# Reading an antibody interface with a DUF3969 family protein

The target is a bacterial protein of the DUF3969 family, possibly just one domain of it. Its site is a mostly helical surface mixing acidic, polar and hydrophobic side chains.

Target sequence: MKISINADDLDQFKFFLNTLLLGGVTALLQKKANIDDIEYLMFGPKSIELLKLIPVEPVYSDLIHQGTEIEDIASLLPGELNNYLESLQEAILHNYQSISLSKQDPVKITLFFDKTEYLVK

Starting antibody Fv: VH: EVQLVESGGGLVQPGGSLRLSCAASGFTYGILYSHWVRQAPGKGLEWVASISTDTGKTYYADSVKGRFTISADTSKNTAYLQMNSLRAEDTAVYYCARNYFPSYFRYWGQGTLVTVSS VL: DIQMTQSPSSLSASVGDRVTITCRASQSVVFQLAWYQQKPGKAPKLLIYSATYLESGVPSRFSGSRSGTDFTLTISSLQPEDFATYYCQQGLLRPLTFGQGTKVEIK

Antibody residues are marked heavy or light and numbered sequentially along each chain; all others are the target's. Every structure and outcome here is computed, not measured in a laboratory. Each mutant is compared with the template, the best design so far.

## Mutant 1

Heavy N99 has no steady target contact, while light Q32 hydrogen-bonds to Q66, E69 and Y84. What do heavy N99H and light Q32H do?

Result: The pair is predicted to diminish binding, so the template stays. Heavy H99 only grazes D62. Light H32 keeps E69 and Y84 but loses Q66, and heavy Y104 and light Y49 lose their bonds to D62. The thinner polar network may be responsible.

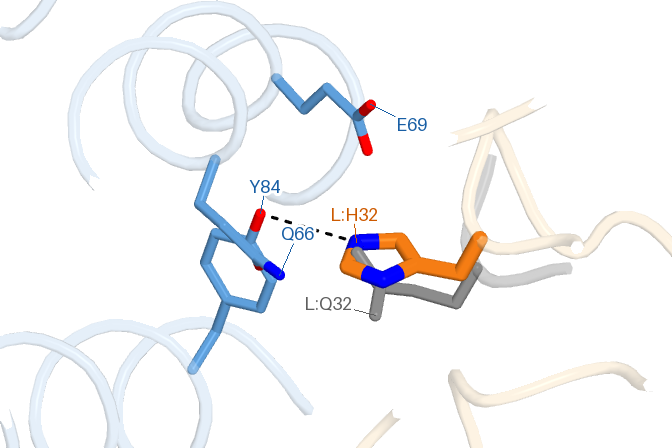
Light Q32H beside Q66, E69 and Y84, with the old side chain gray, the new one orange and target residues blue. Each close-up shows one of several predicted models, with close polar atoms joined by dashes; the discussion ignores those that don't recur across predictions.

## Mutant 2

Heavy Y33 hydrogen-bonds to and lies against E90, and light L92 rests on L77. How do heavy Y33N and light L92Y fare?

Result: This mutant is predicted to diminish binding greatly and is dropped. No reliable pose emerges, so explanations are tentative: asparagine may fall short of E90, or tyrosine may fit poorly by L77.

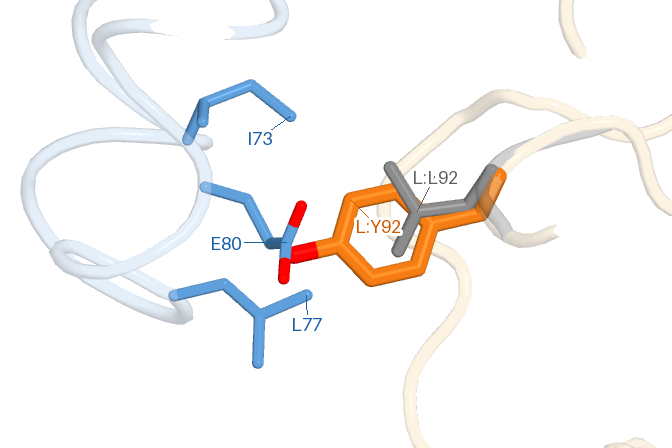
Light L92Y near I73, L77 and E80, with the mutant laid onto the template's pose.

## Mutant 3

Heavy L32 packs against E90 and H94, light S28 brushes L77, and light S50 hydrogen-bonds to Q66 and E69. What follows from heavy L32S, light S28T and light S50R?

Result: Together they are predicted to diminish binding sharply, and none is kept. The pose is uncertain. Lost leucine packing or crowding by the long arginine could each contribute.

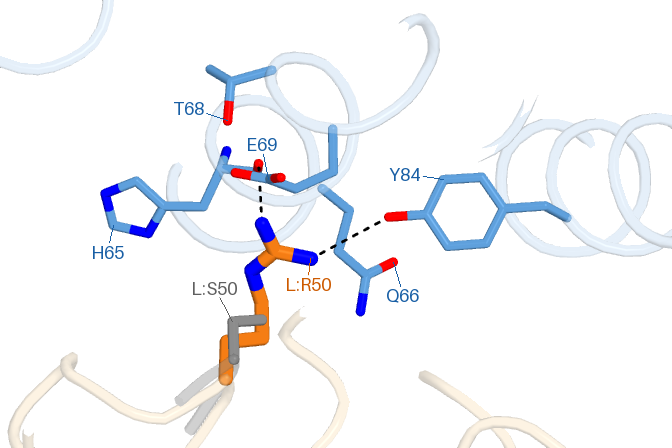
Light S50R among H65, Q66, T68, E69 and Y84.

## Mutant 4

Heavy I31 grazes H94, heavy L32 lies on E90 and H94, and light Y49, a framework residue, hydrogen-bonds to D62 and H65. What about heavy I31K, heavy L32A and light Y49F?

Result: The set is predicted to diminish binding severely and is discarded. With no dependable pose, the suspects include alanine's smaller surface and phenylalanine's lack of a hydrogen-bonding hydroxyl.

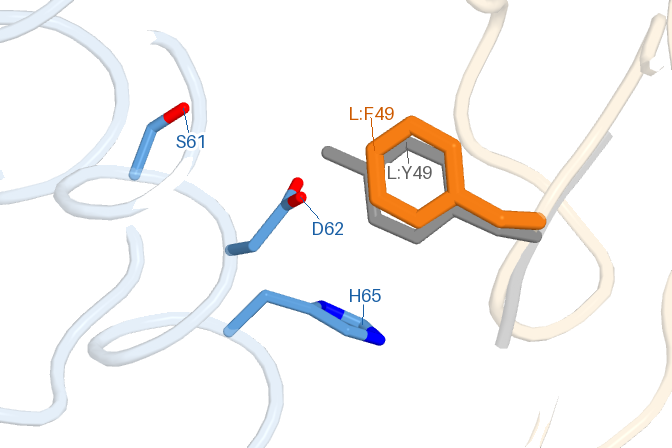
Light Y49F beside S61, D62 and H65.

## Mutant 5

Heavy Y29 covers Q97 and S98, heavy Y100 touches V59, and light Q32 bonds to Q66, E69 and Y84. How do heavy Y29H, heavy Y100V and light Q32I compare?

Result: The template stands, as the trio is predicted to diminish binding. Heavy H29 shifts to E57, and heavy V100 meets V59 and A91. Light I32 packs against Y84 but cannot form glutamine's hydrogen bonds, a plausible cost. Light Y49 also loses its bond to H65, and light S50 its bond to Q66.

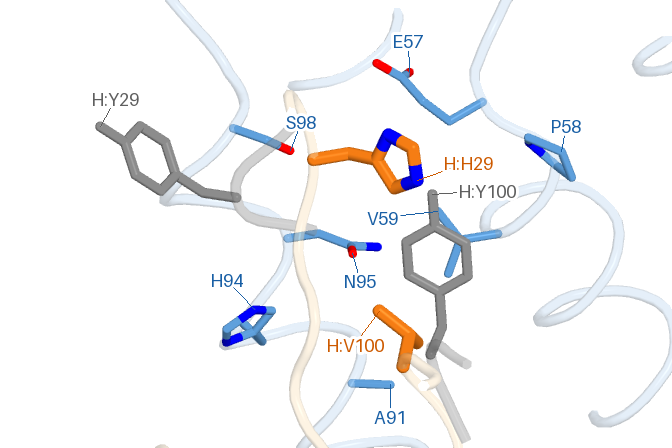
Heavy Y29H and Y100V near E57, V59, A91, H94 and S98.

## Mutant 6

Heavy G30 skims H94, light F31 rests on E69, and light R94 has no lasting contact. What do heavy G30S, light F31R and light R94Y bring?

Result: Predicted binding is about the same, and the template is retained. Heavy S30 bonds to H94 through its backbone, while light Y94 stays unengaged. Light R31 hydrogen-bonds to T68 and E69 and forms a salt bridge with D72. Lost packing of heavy P102 on S87 and heavy R106 on P58 may offset these gains.

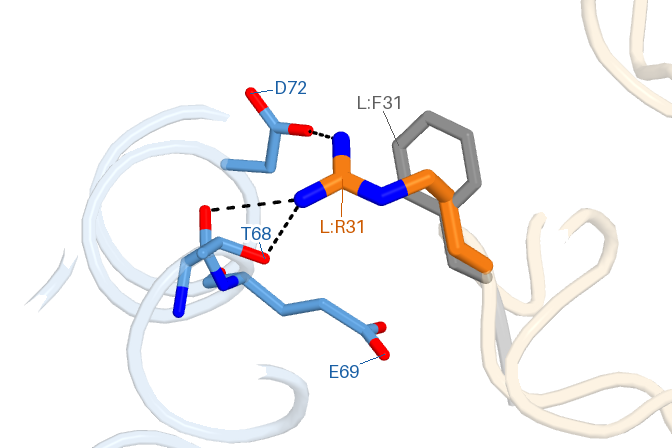
Light F31R beside T68, E69 and D72.

## Mutant 7

Light S28 brushes L77, and light L92 packs against it. What happens with light S28F and L92W?

Result: These mutations are predicted to diminish binding greatly and are left behind. No trustworthy pose is found. As in mutant 2, a rigid ring at light 92 may fit badly, though neither mutant tests it alone.

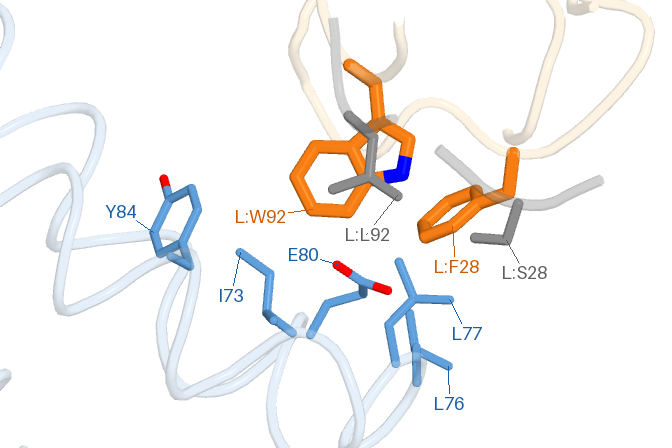
Light L92W and S28F near I73, L76, L77, E80 and Y84.

## Mutant 8

Heavy I31 grazes H94, heavy T55 grazes E90, and light L93 lies against E80. What is the effect of heavy I31Y, heavy T55S and light L93I?

Result: Binding is predicted to hold roughly steady, so the template stays. Each new residue touches the target much as its predecessor did, which probably explains the tie, although light Y49 loses its bond to H65.

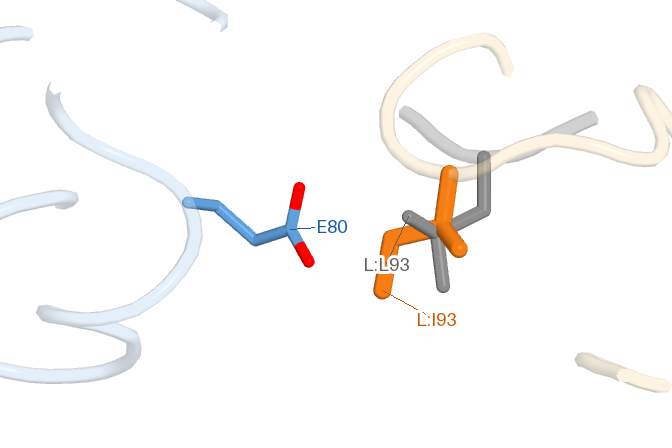
Light L93I beside E80.

## Mutant 9

Heavy Y29 covers Q97 and S98, light S50 bonds to Q66 and E69, and light Y53 rests on H65. How do heavy Y29F, light S50T and light Y53V perform?

Result: Little changes in predicted binding, and they are not adopted. Heavy F29 and light V53 preserve the packing, while light T50 gives up serine's hydrogen bonds. Those bonds and the heavy Y29 hydroxyl appear dispensable here.

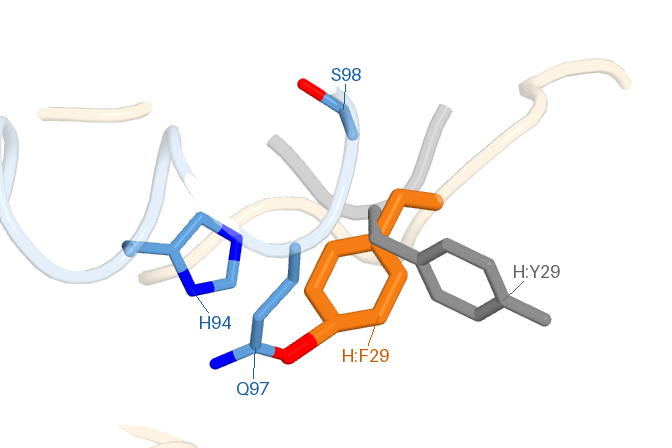
Heavy Y29F beside H94, Q97 and S98.

## Mutant 10

Heavy Y100 packs against V59, and light L92 against L77. What comes of heavy Y100R and light L92G?

Result: The combination is predicted to diminish binding and is set aside. Its pose is unreliable, but placing a charge by V59 and removing the side chain by L77 could both cost hydrophobic contact.

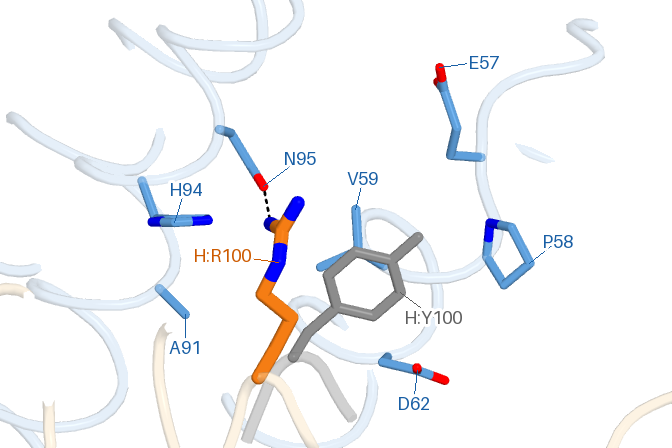
Heavy Y100R near E57, V59, D62, A91, H94 and N95.

## Mutant 11

Light Y53 rests on H65, and light L92 on L77. What do light Y53R and L92M do?

Result: The pair is predicted to boost binding and becomes the template. Light R53 adds a hydrogen bond to H65, while light M92 spreads across I73, L77 and E80. Flexible, unbranched methionine may follow this surface better than leucine. Heavy Y100 also reaches H94, and heavy F101 reaches L88. Neither mutation can take sole credit.

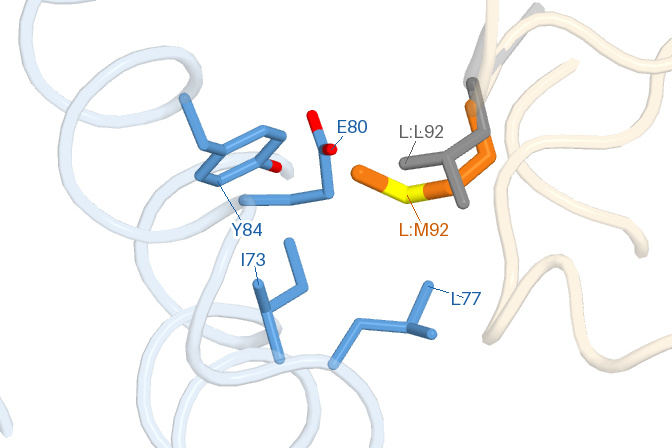
Light L92M among I73, L77, E80 and Y84.

## Mutant 12

Heavy Y33 hydrogen-bonds to and lies against E90, and light F31 rests on E69. How do heavy Y33K and light F31Y fare?

Result: They are predicted to diminish binding, leaving mutant 11 as the template. Heavy K33 forms a salt bridge with E90, and light Y31 still rests on E69. The charge pair may not repay the loss of the ring, and heavy F101 also slips off V59.

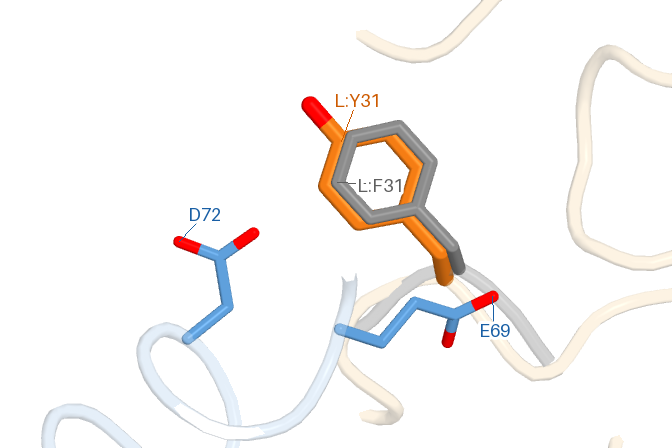
Light F31Y beside E69 and D72.

## Mutant 13

Light F31 rests on E69, and light S50 hydrogen-bonds to Q66 and E69. What follows from light F31R and S50E?

Result: This mutant is predicted to boost binding and takes over as the template. Light R31 repeats its contacts with T68, E69 and D72. Light E50 bonds to and packs against Q66, despite the like charge of nearby E69, and light R53 gains a salt bridge with D62. Since F31R also appears in the neutral mutant 6, any benefit from it seems to depend on the accompanying residues.

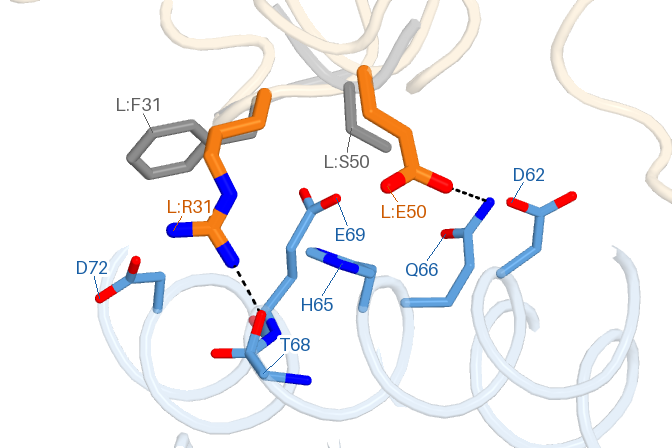
Light F31R and S50E near D62, H65, Q66, T68, E69 and D72.

## Mutant 14

In this template, heavy Y29 touches S98, heavy S103 grazes Q66, and light L93 lies against E80. What about heavy Y29L, heavy S103F and light L93T?

Result: The trio is predicted to boost binding and is carried forward as the template. Heavy L29 nestles among E57, V59, H94, N95 and S98, with a backbone hydrogen bond to H94. Heavy F103 covers Q66, Y84 and S87, and light T93 hydrogen-bonds to E80. Together these gains likely outweigh losses that include the bridge from light R31 to D72 and the bond from light Q32 to E69.

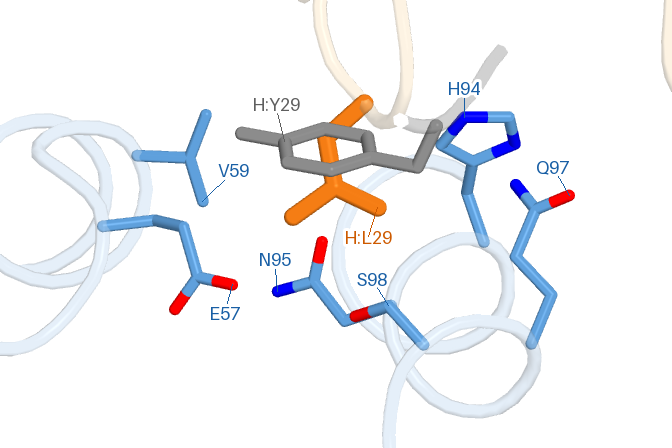
Heavy Y29L among E57, V59, H94, N95, Q97 and S98, with the old binder laid onto the new pose.

## Mutant 15

Light R53 forms a salt bridge with D62 and rests on H65, while light M92 spans I73, L77 and E80. How do light R53Q and M92V compare?

Result: Mutant 14 remains the template, since these are predicted to diminish binding. Light Q53 bonds to H65 but has no charge to pair with D62, and the shorter light V92 reaches only L77. Either loss could matter, even though light R31 regains D72.

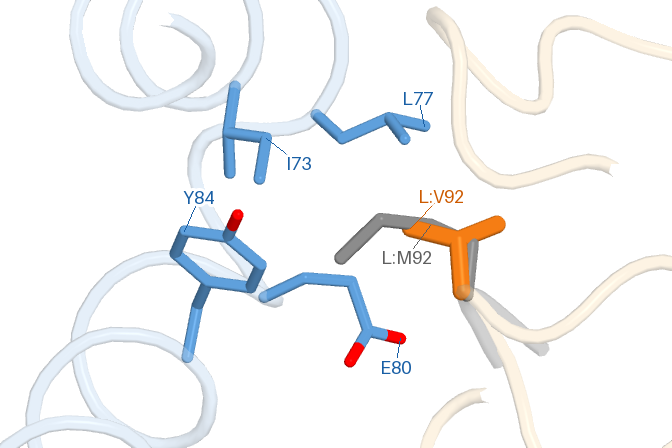
Light M92V near I73, L77, E80 and Y84.

## Mutant 16

Heavy D54 hydrogen-bonds to and packs against H94, and light M92 spans I73, L77 and E80. What is the effect of heavy D54S and light M92I?

Result: The pair is predicted to diminish binding and is not kept. Heavy S54 only skims E90 and H94, while light I92 trades E80 for Y84. The missing H94 bond is a plausible cause, though isoleucine's branched shape may contribute.

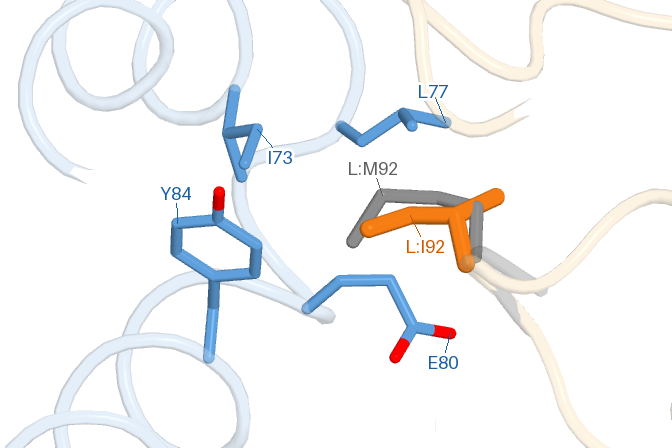
Light M92I near I73, L77, E80 and Y84.

## Mutant 17

Heavy L32 lies on E90, A91 and H94, and light S28 brushes L76 and L77. Heavy Y100 now packs against V59, L63 and H94 and hydrogen-bonds to N95 and the A91 backbone. What do heavy L32G, heavy Y100I and light S28G do?

Result: They are predicted to diminish binding, so the template is unchanged. Both glycines make only glancing contact. Heavy I100 keeps V59, A91 and H94 but loses L63 and the hydrogen bonds. The smaller heavy-chain residues probably leave this patch underfilled.

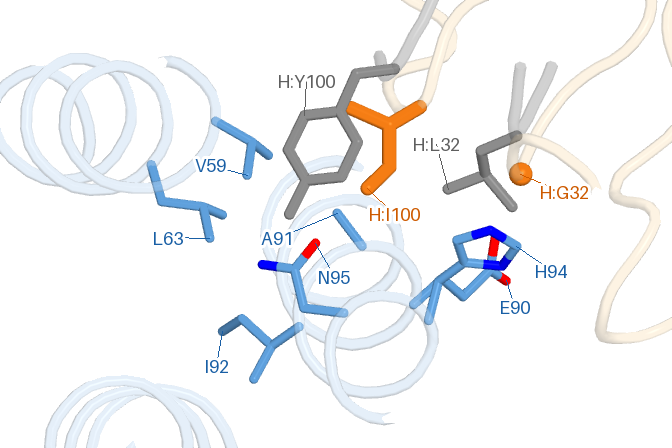
Heavy Y100I and L32G near V59, L63, E90, A91, H94 and N95.

## What this target wants

The best design is mutant 14, which has a confidently modelled interface and is predicted to bind far better than the start. It carries heavy Y29L and S103F, and light F31R, S50E, Y53R, L92M and L93T.

Final sequence: VH: EVQLVESGGGLVQPGGSLRLSCAASGFTLGILYSHWVRQAPGKGLEWVASISTDTGKTYYADSVKGRFTISADTSKNTAYLQMNSLRAEDTAVYYCARNYFPFYFRYWGQGTLVTVSS VL: DIQMTQSPSSLSASVGDRVTITCRASQSVVRQLAWYQQKPGKAPKLLIYEATRLESGVPSRFSGSRSGTDFTLTISSLQPEDFATYYCQQGMTRPLTFGQGTKVEIK

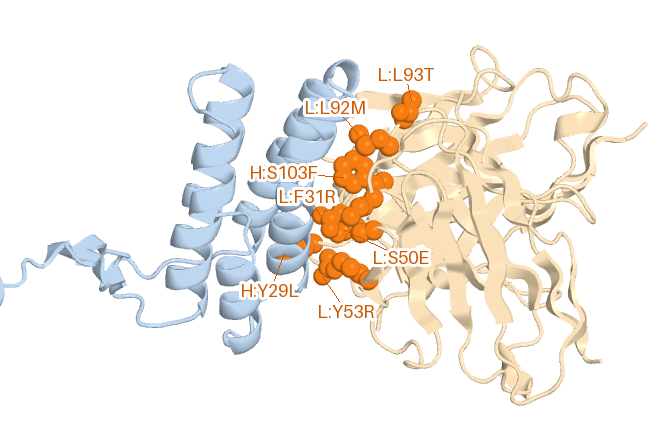
The final complex, with the target pale blue, the binder pale orange and side chains that differ from the start as orange spheres.

Every mutant combines mutations, so preferences at single positions are inferences. On the heavy chain, the predictions favor leucines at 29 and 32 around H94, and aromatic rings at 100, 101 and 103 over the surface from V59 and L63 to Y84 and A91. They also favor keeping hydrogen bonds from heavy Y33, S52 and T55 to E90, and from heavy D54 to H94.

On the light chain, they favor flexible methionine at 92 against I73 and L77, and threonine at 93 for E80. Arginines at 31 and 53 suit the acidic E69 and D62, while light Q32, Y49 and E50 supply hydrogen bonds to Q66 and D62.

The predictions argue against shrinking heavy L32, replacing heavy Y33, heavy Y100 or light Q32, and putting a ring or a short side chain at light 92. An acidic target does not reward positive charge everywhere: mutants with lysine at heavy 31 or 33, or arginine at heavy 100 or light 50, are all predicted to diminish binding.